# Substitutions in an antibody Fv against a DUF4242 domain-containing protein

The target is a DUF4242 domain-containing protein from Sphingobacteriaceae.

Target sequence: MENFPELNDSQVVLLRADVNTGHILDEEFNLAINEHQKVFTLFDAAEAALLFAKEILSKNPKVECVIYKKGRTMLYHITPENVHL

Starting Fv, numbered sequentially along each chain: VH: EVQLQESGPSLVKPSQTLSLTCSVTGDSVALNQWSWIRKFPGNKLEYMGYIGVGGTTKYHPSLKSRISITRDTSKNQHYLQLSSVTTEDTATYYCANWLGEYWGEGTLVTVSA VL: DIVLTQSPATLSVTPGDSVSLSCRASQSIEKYFHWYQQKSHESPRLLIKYATTRLSGIPSRFSGSGSGTDFTLSINSVETEDFGMYFCQQFKTNPSTFGGGTKLEIK

Predicted structure:
């Protein structure tokens, strides 16, 4: 899995996983087997990442997303169960 | 280097709750998925369950009523609780990252009256 | 549950021999499959992830092949440090399951 990127105070990153199996997915929704696959999607603000996560789940209902801020702290966990909230 | 270390009691009485801690160094518990596996006498491995990146858990169906896997991201630890143990729960317990790249040394837990 | 059947149960060889270990799944698990080595008194060591991808630091004499239901771990020119137990694992279906193991021992 690629390294967690350096973030400033406003930036966040989004990570994808298969909600049933736990497999980490890359940005093309393929299994992330190799370190060269990109798994983190960078955003300049959490609001953009949230909208993007909701769009992902609307098209890929078996995916969950986690949004992290600086310091690897989870801000949001977007799942099929909570995506409408 | 990523290192995992199990800690907890080596002897537990039947009907009690088995509680183990996995301490992780060199990697972030918050960014990864973490598993508990046990090895019975006779070299049989059983995957007990994992905690995912968002804190969602998946458990072996036969353990679902008795098992809890949790994490504390501020302490960089994850935990196993197994309630109502019997002698059949005697095993060596391992923590690992979900992919299985890093394993703790394992801890033998004996369930005996 | 997906059953993984490993064969042979025991494989006795002389250092320098080349061997193949088999693992068969009761239904297709695609490439959601791992090979582990476990020596006496040690923790499992992941050798091959996703059926064919060798981990960094694992000697090139180890290779994995297969997908679906039939998987093979090959060891070219077994060395003395290779003796021990080998386990396969599937990660496609909950619960994840392991095979019963193959013991690789010195002849």
């Amino acid at each position: 899995m690629e390294n967690f990127p350096e973030l400033n105070d406003s930036q966040v990153v989004l990570l994808r996983a298969d909600v049933n199996t736990g497999h980490i997915l890359d940005e093309e929704f393929n299994l992330a087997i190799n370190e060269h696959q990109k798994v983190f999607t960078l955003f300049d603000a959490a609001e953009a990442a949230l909208l993007f996560a909701k769009e992902i789940l609307s098209k890929n209902p078996k995916v969950e997303c986690v949004i992290y801020k600086k310091g690897r702290t989870m801000l949001y966990h977007i799942t099929p169960e909570n995506v409408h909230l | 280097e990523v290192q995992l270390q199990e800690s907890g009691p080596s002897l537990v009485k039947p009907s009690q709750t088995l509680s183990l801690t996995c301490s992780v160094t060199g990697d972030s518990v918050a960014l990864n998925q973490w598993s508990w596996i046990r090895k019975f006498p006779g070299n049989k491995l059983e995957y007990m369950g994992y905690i995912g990146v968002g804190g969602t858990t998946k458990y072996h169906p036969s353990l679902k009523s008795r098992i809890s896997i949790t994490r504390d991201t501020s302490k960089n630890q994850h935990y196993l609780q197994l309630s109502s143990v019997t002698t059949e729960d005697t095993a060596t317990y391992y923590c690992a990252n979900w992919l299985g790249e890093y394993w703790g040394e394992g801890t033998l837990v004996t369930v005996s009256a | 549950d997906i059953v993984l059947t490993q064969s042979p149960a025991t494989l006795s060889v002389t250092p320098g021999d080349s061997v193949s270990l088999s693992c068969r799944a009761s239904q297709s698990i695609e490439k959601y499959f791992h090979w582990y080595q476990q020596k006496s008194h040690e923790s499992p060591r992941l050798l091959i992830k996703y059926a064919t991808t060798r981990l960094s630091g694992i000697p090139s004499r180890f290779s994995g092949s297969g997908s679906g239901t039939d998987f093979t771990l090959s060891i070219n020119s077994v060395e003395t440090e290779d003796f021990g137990m080998y386990f396969c694992q599937q990660f496609k279906t909950n619960p994840s399951t392991f095979g019963g193991g193959t013991k690789l021992e010195i002849k």

All structures and binding effects here are computed, and none has been tested at the bench.

## Trial 1: heavy Thr56Tyr

Heavy Thr56, in CDR-H2, only grazes target Glu64 and His77. For the Thr56Tyr variant, we'd expect far weaker binding than for the starting design, which remains the current lead. No reliable pose emerges, so I can only infer that the ring has too little room.

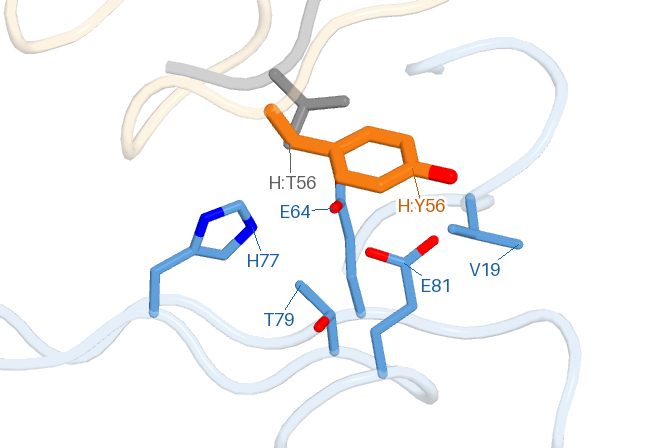
Heavy Thr56Tyr, with the old side chain gray, the new one orange and target residues, including Glu64 and His77, blue. Dashes in these pictures mark polar contacts in a single prediction; the description keeps to bonds found in a majority of the models.

## Trial 2: heavy Gly54Arg and light Phe91Tyr

Both original residues hydrogen-bond through their backbones, heavy Gly54 in CDR-H2 to target His77 and light Phe91 in CDR-L3 to target His23. The variant's predicted affinity is far below the current lead's. Its placement is uncertain. A side chain at heavy 54 could obstruct the close backbone approach, but either substitution may be responsible.

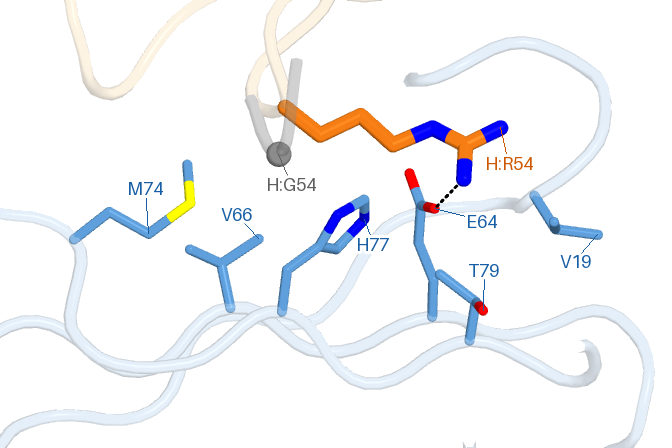
Heavy Gly54Arg near target Glu64, Val66, Met74 and His77.

## Trial 3: light Lys92Ser

Light Lys92, in CDR-L3, just brushes target Thr21. Swapped into the current lead, serine leaves predicted binding about the same and is not kept. It makes the same glancing contact, suggesting that lysine's length and charge contribute little.

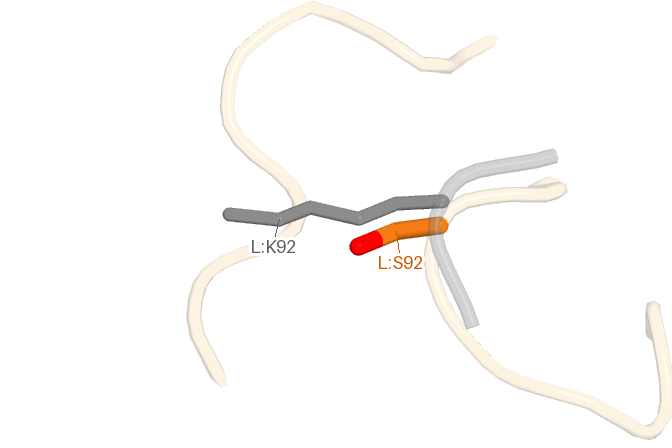
Light Lys92Ser, with no target residue near enough to be drawn.

## Trial 4: heavy Lys58His and light Lys49Trp

Heavy Lys58, in CDR-H2, rests against target Asn20. Light Lys49, in the framework, lies against target Ile33 and hydrogen-bonds to its backbone. For this variant, we'd expect much weaker binding, and the current lead stands. The complex cannot be modeled with confidence. Rigid rings may be poor replacements for flexible lysines, though the two effects cannot be separated.

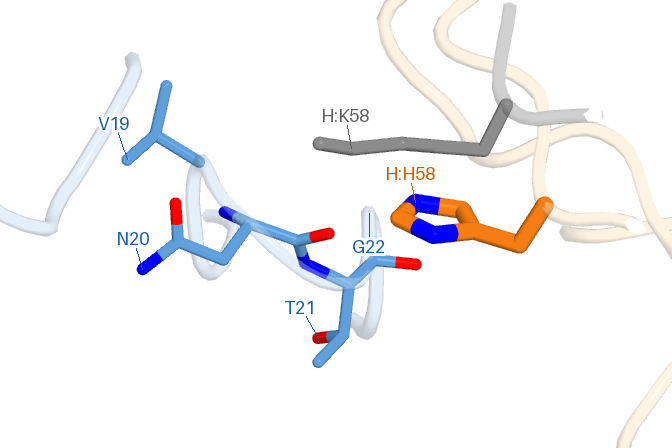
Heavy Lys58His beside target Val19, Asn20, Thr21 and Gly22.

## Trial 5: heavy Gln33Tyr and Tyr50Leu

Heavy Gln33 in CDR-H1 and heavy Tyr50 in CDR-H2 both press against target Gly22 and hydrogen-bond to its backbone; Tyr50 also bonds to the backbone of target Thr21. Predicted affinity is far lower than the current lead's, and the pair is dropped. With no trustworthy pose, I cannot tell which substitution does the damage.

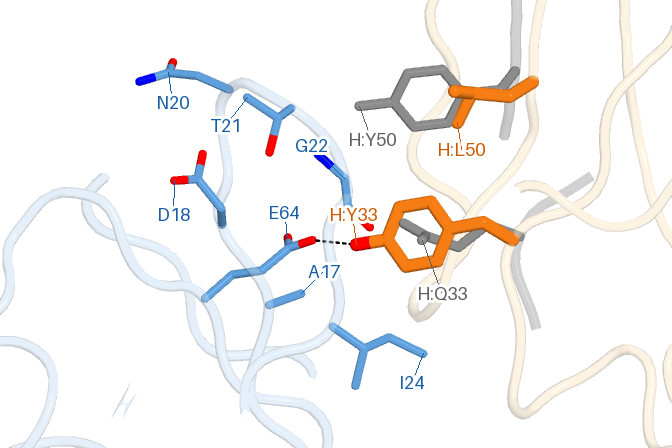
Heavy Gln33Tyr and Tyr50Leu around target Thr21, Gly22 and Ile24.

## Trial 6: heavy Gln33Tyr and light Thr53Tyr

Heavy Gln33, at target Gly22, now changes alongside light Thr53, a CDR-L2 residue touching target Ile33. Placed in the current lead, these tyrosines sharply impair predicted binding and are discarded. Again the pose is unresolved. Gln33Tyr is common to this trial and the previous one, which casts suspicion on its bulk without isolating it.

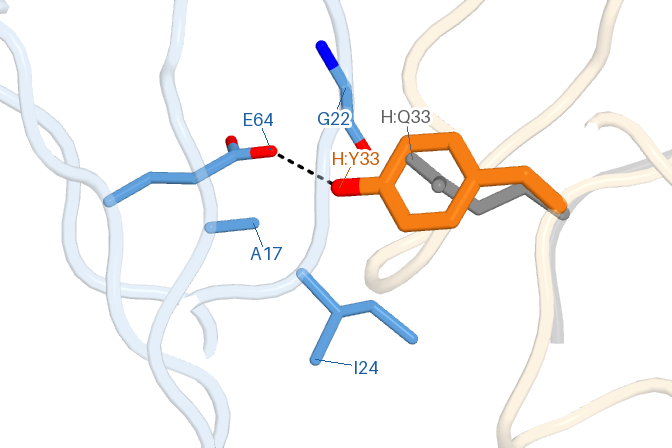
Heavy Gln33Tyr among target Ala17, Gly22, Ile24 and Glu64.

## Trial 7: heavy Tyr50Ser and Leu99Gln

Heavy Tyr50 hydrogen-bonds to the target backbone at Thr21 and Gly22, while heavy Leu99, in CDR-H3, has no persistent target contact. For this variant, we'd expect far stronger binding, and it becomes the current lead.

Neither new residue steadily touches the target. Instead, new hydrogen bonds run from heavy Gln33 to the backbone of target Thr21 and from heavy Lys58 to that of target Val19. Packing is lost between heavy Trp98 and target Gly22, light Tyr32 and target His23, and light Lys49 and target Ile33. Removing the ring may let the target loop settle differently, though this trial alone cannot divide the credit.

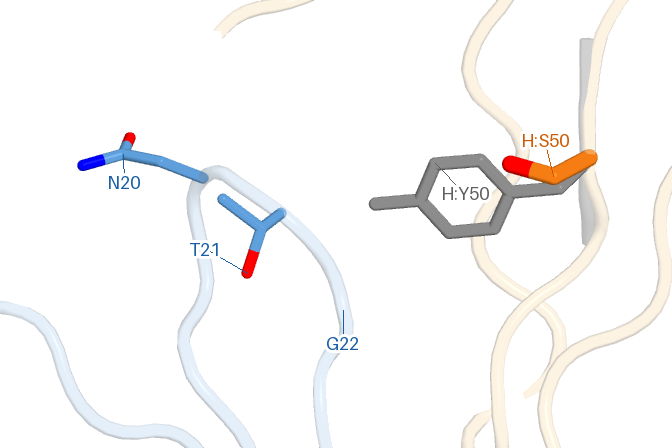
Heavy Tyr50Ser beside target Asn20, Thr21 and Gly22.

## Trial 8: heavy Gln33Lys

Heavy Gln33 now bonds to the backbone of both target Thr21 and Gly22. The lysine variant's predicted affinity falls far below the current lead's, so glutamine stays. No dependable pose is found. An amide can donate and accept hydrogen bonds, whereas the longer, charged lysine only donates, which may suit this loop poorly.

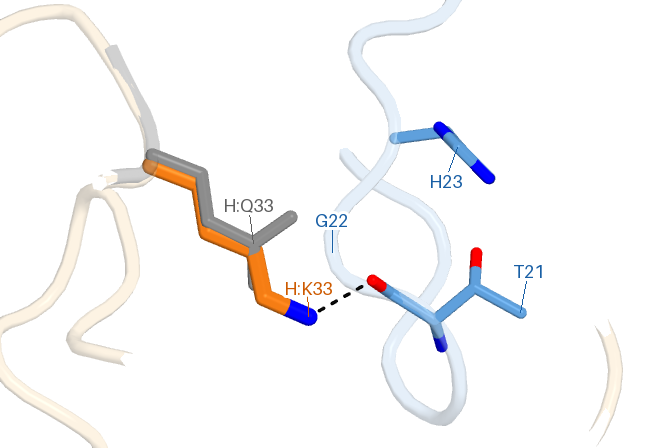
Heavy Gln33Lys near target Thr21, Gly22 and His23.

## Trial 9: heavy Ser50Tyr

Heavy Ser50, which makes no lasting target contact, reverts to tyrosine while heavy Gln99 remains. Swapped into the current lead, the reversion greatly impairs predicted binding and is not kept.

Tyrosine recovers its contacts with target Thr21 and Gly22, but heavy Gln33 and Lys58 lose their newly gained hydrogen bonds. Serine therefore matters in its own right, probably by giving its neighbors access to the loop.

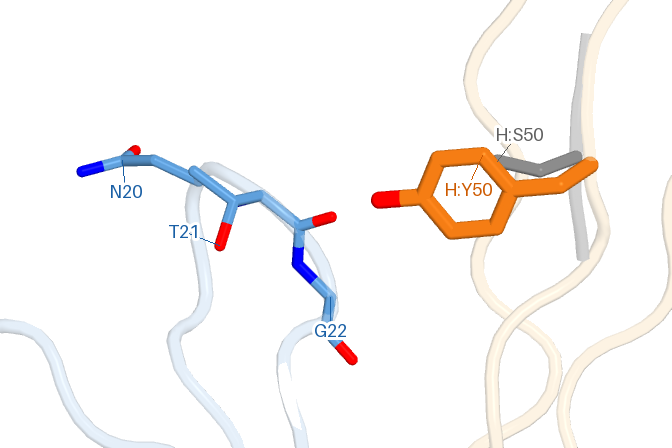
Heavy Ser50Tyr beside target Asn20, Thr21 and Gly22.

## Trial 10: light Lys49Tyr

Light Lys49 still hydrogen-bonds to the backbone of target Ile33. For the tyrosine variant, we'd expect binding on par with the current lead's, and lysine is retained. The ring trades that bond for packing against Ile33. Meanwhile, light Tyr32 loses its packing against target Leu31, and light Tyr50 loses its bond to target His23 and its packing against Ile33. Gains and losses seem to cancel.

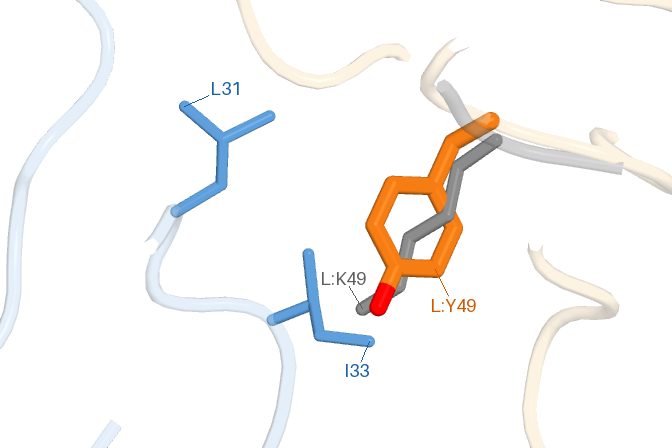
Light Lys49Tyr near target Leu31 and Ile33, with the old binder superposed on the new pose.

## Trial 11: heavy Gln33Thr and Val53Arg

Heavy Gln33 holds the target backbone at Thr21 and Gly22, and heavy Val53, in CDR-H2, nestles against target Leu15, Ile24 and Val66. Predicted affinity is far lower than the current lead's, so neither substitution stays. There is no convincing pose. Threonine may be too short, arginine may be too large and charged for that hydrophobic patch, or both.

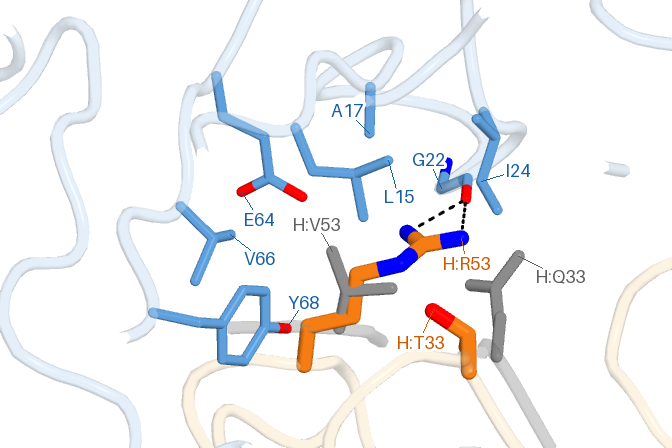
Heavy Val53Arg and Gln33Thr with target Leu15, Gly22, Ile24 and Val66.

## Trial 12: heavy Leu31Gly and Thr56Ala

Heavy Leu31, in CDR-H1, lies against target Phe4, Tyr68 and Arg72, while heavy Thr56 skims target Glu64 and His77. Introduced into the current lead, these truncations severely weaken predicted binding and are dropped. The binding geometry is uncertain. I suspect the loss of leucine's nonpolar surface, but neither substitution is tested alone.

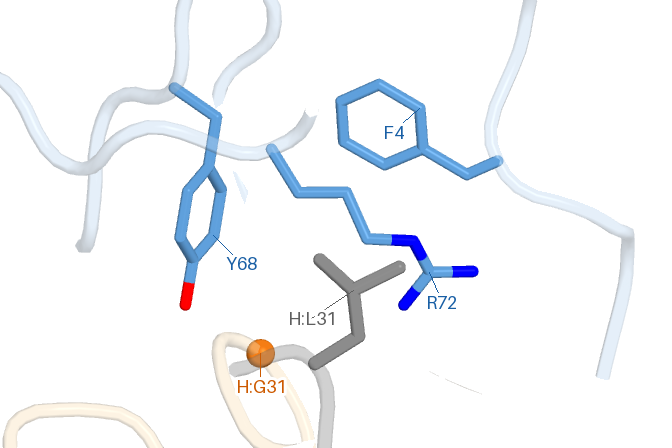
Heavy Leu31Gly with target Phe4, Tyr68 and Arg72.

## Trial 13: heavy Ser28Tyr

Heavy Ser28, in CDR-H1, scarcely reaches target Arg72. For the Ser28Tyr variant, we'd expect stronger binding, and it becomes the current lead. Tyrosine both packs against Arg72 and hydrogen-bonds to it. Its greater reach apparently turns a marginal contact into a useful one without disturbing the others.

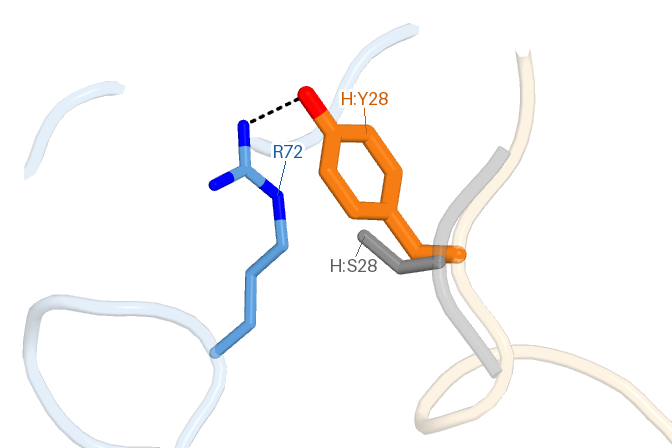
Heavy Ser28Tyr beside target Arg72.

## Trial 14: heavy Gly54Leu

Heavy Gly54, whose backbone bonds to target His77, now changes on its own. Predicted affinity is far below the current lead's, and glycine stays. As in the arginine-containing variant, no reliable pose appears. The position may lack room for a side chain, or the loop may need backbone angles that favor glycine.

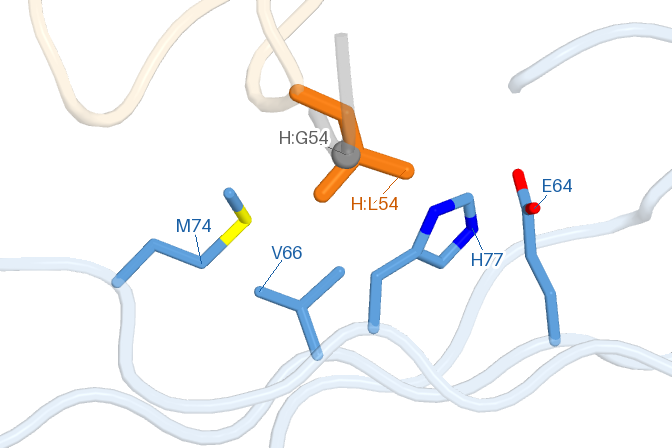
Heavy Gly54Leu among target Glu64, Val66, Met74 and His77.

## Trial 15: heavy Ala30Leu and Gln33Glu

Heavy Ala30, in CDR-H1, bonds through its backbone to target Tyr68, and heavy Gln33 bonds to the target backbone at Thr21 and Gly22. Swapped into the current lead, the pair greatly impairs predicted binding and is set aside.

Heavy Leu30 keeps the backbone bond and adds packing against target Tyr68 and Thr73. Heavy Glu33 still touches target Gly22 but exchanges the bonds to the loop backbone for one to target His23, which loses its bond to light Tyr50. Glutamate lacks glutamine's donor group, a plausible cause, although leucine may contribute.

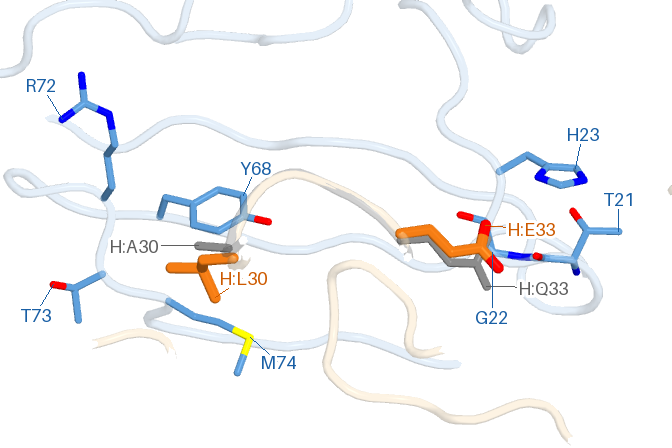
Heavy Gln33Glu and Ala30Leu with target Thr21, Gly22, His23, Tyr68 and Thr73.

## Trial 16: heavy Trp98Asp

Heavy Trp98, in CDR-H3, leans against target His23. For the Trp98Asp variant, we'd expect stronger binding, and it takes over as the current lead.

Aspartate keeps the contact and adds a hydrogen bond to His23. Light Phe91 regains the backbone bond to His23 seen at the start and packs against both that histidine and target Leu31. Heavy Gln33 loses its bond to target Gly22, and light Tyr50 its bond to His23. A small acceptor probably complements the imidazole better than a bulky indole does.

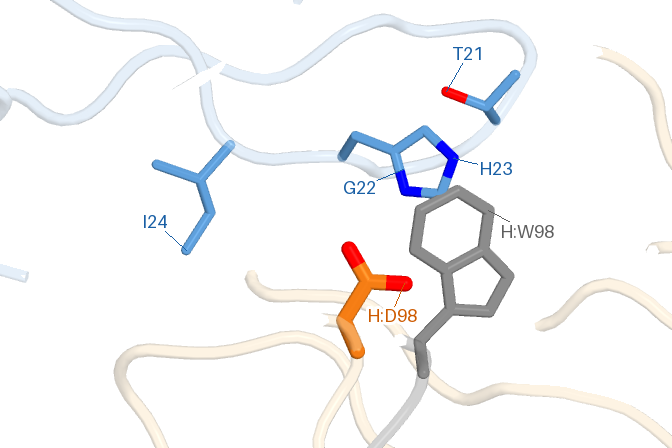
Heavy Trp98Asp near target Thr21, Gly22, His23 and Ile24.

## Trial 17: heavy Val53Tyr

Heavy Val53 occupies the patch formed by target Leu15, Ile24 and Val66. The tyrosine variant's predicted affinity is far lower than the current lead's, so valine stays. The pose is too uncertain to read, but limited space would account for both this result and the one involving arginine.

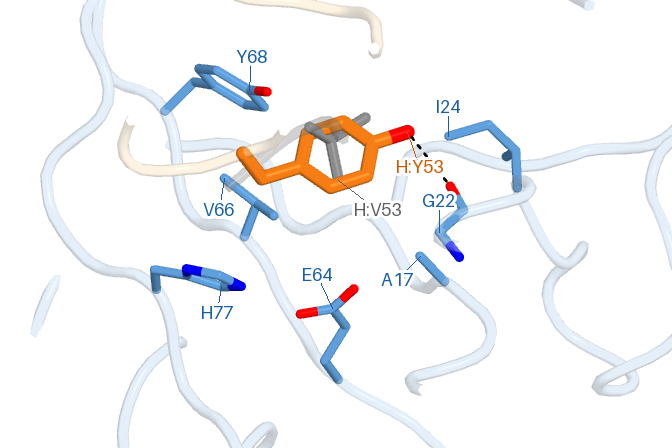
Heavy Val53Tyr near target Ile24, Val66, Tyr68 and His77.

## What the predictions favor

The best design comes from trial 16 and carries heavy Ser28Tyr, Tyr50Ser, Trp98Asp and Leu99Gln, with the light chain unchanged. Its interface is modeled confidently, and its predicted binding is far stronger than the starting design's.

Final Fv: VH: EVQLQESGPSLVKPSQTLSLTCSVTGDYVALNQWSWIRKFPGNKLEYMGSIGVGGTTKYHPSLKSRISITRDTSKNQHYLQLSSVTTEDTATYYCANDQGEYWGEGTLVTVSA VL: DIVLTQSPATLSVTPGDSVSLSCRASQSIEKYFHWYQQKSHESPRLLIKYATTRLSGIPSRFSGSGSGTDFTLSINSVETEDFGMYFCQQFKTNPSTFGGGTKLEIK

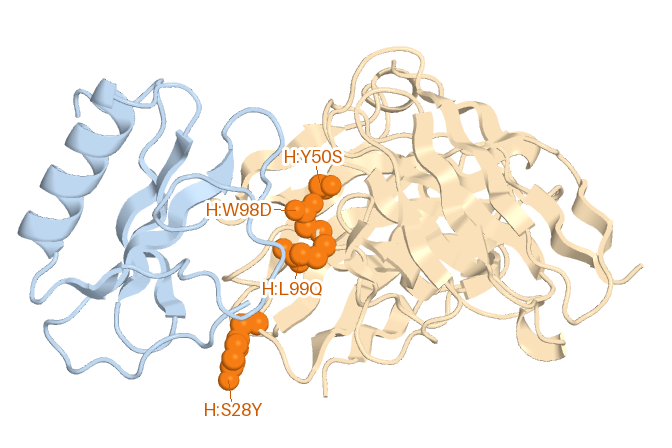
The whole final complex, with the target pale blue, the binder pale orange and side chains that differ from the start as orange spheres.

Over the target's strands, the predictions favor tyrosine at heavy 28 to engage target Arg72, a compact hydrophobic residue at heavy 53 and glycine at heavy 54. Heavy Ala30 supplies a backbone bond to target Tyr68, and the nonpolar packing of heavy Leu31 is probably worth preserving.

Along the target loop from Val19 to His23, they favor polar partners: glutamine at heavy 33 and probably lysine at heavy 58 for the backbone, and aspartate at heavy 98 for the histidine. Heavy 50 does better as a small serine, while any contribution from heavy Gln99 remains unresolved. Light Tyr32, Tyr50 and Phe91 provide aromatic cover for target Leu31, Ile33 and His23, and light 49 and 92 tolerate the substitutions tried singly.

The predictions argue against bulky side chains at heavy 50, 53, 54 and 56. They also discourage replacing heavy Gln33, although only lysine is tested there on its own.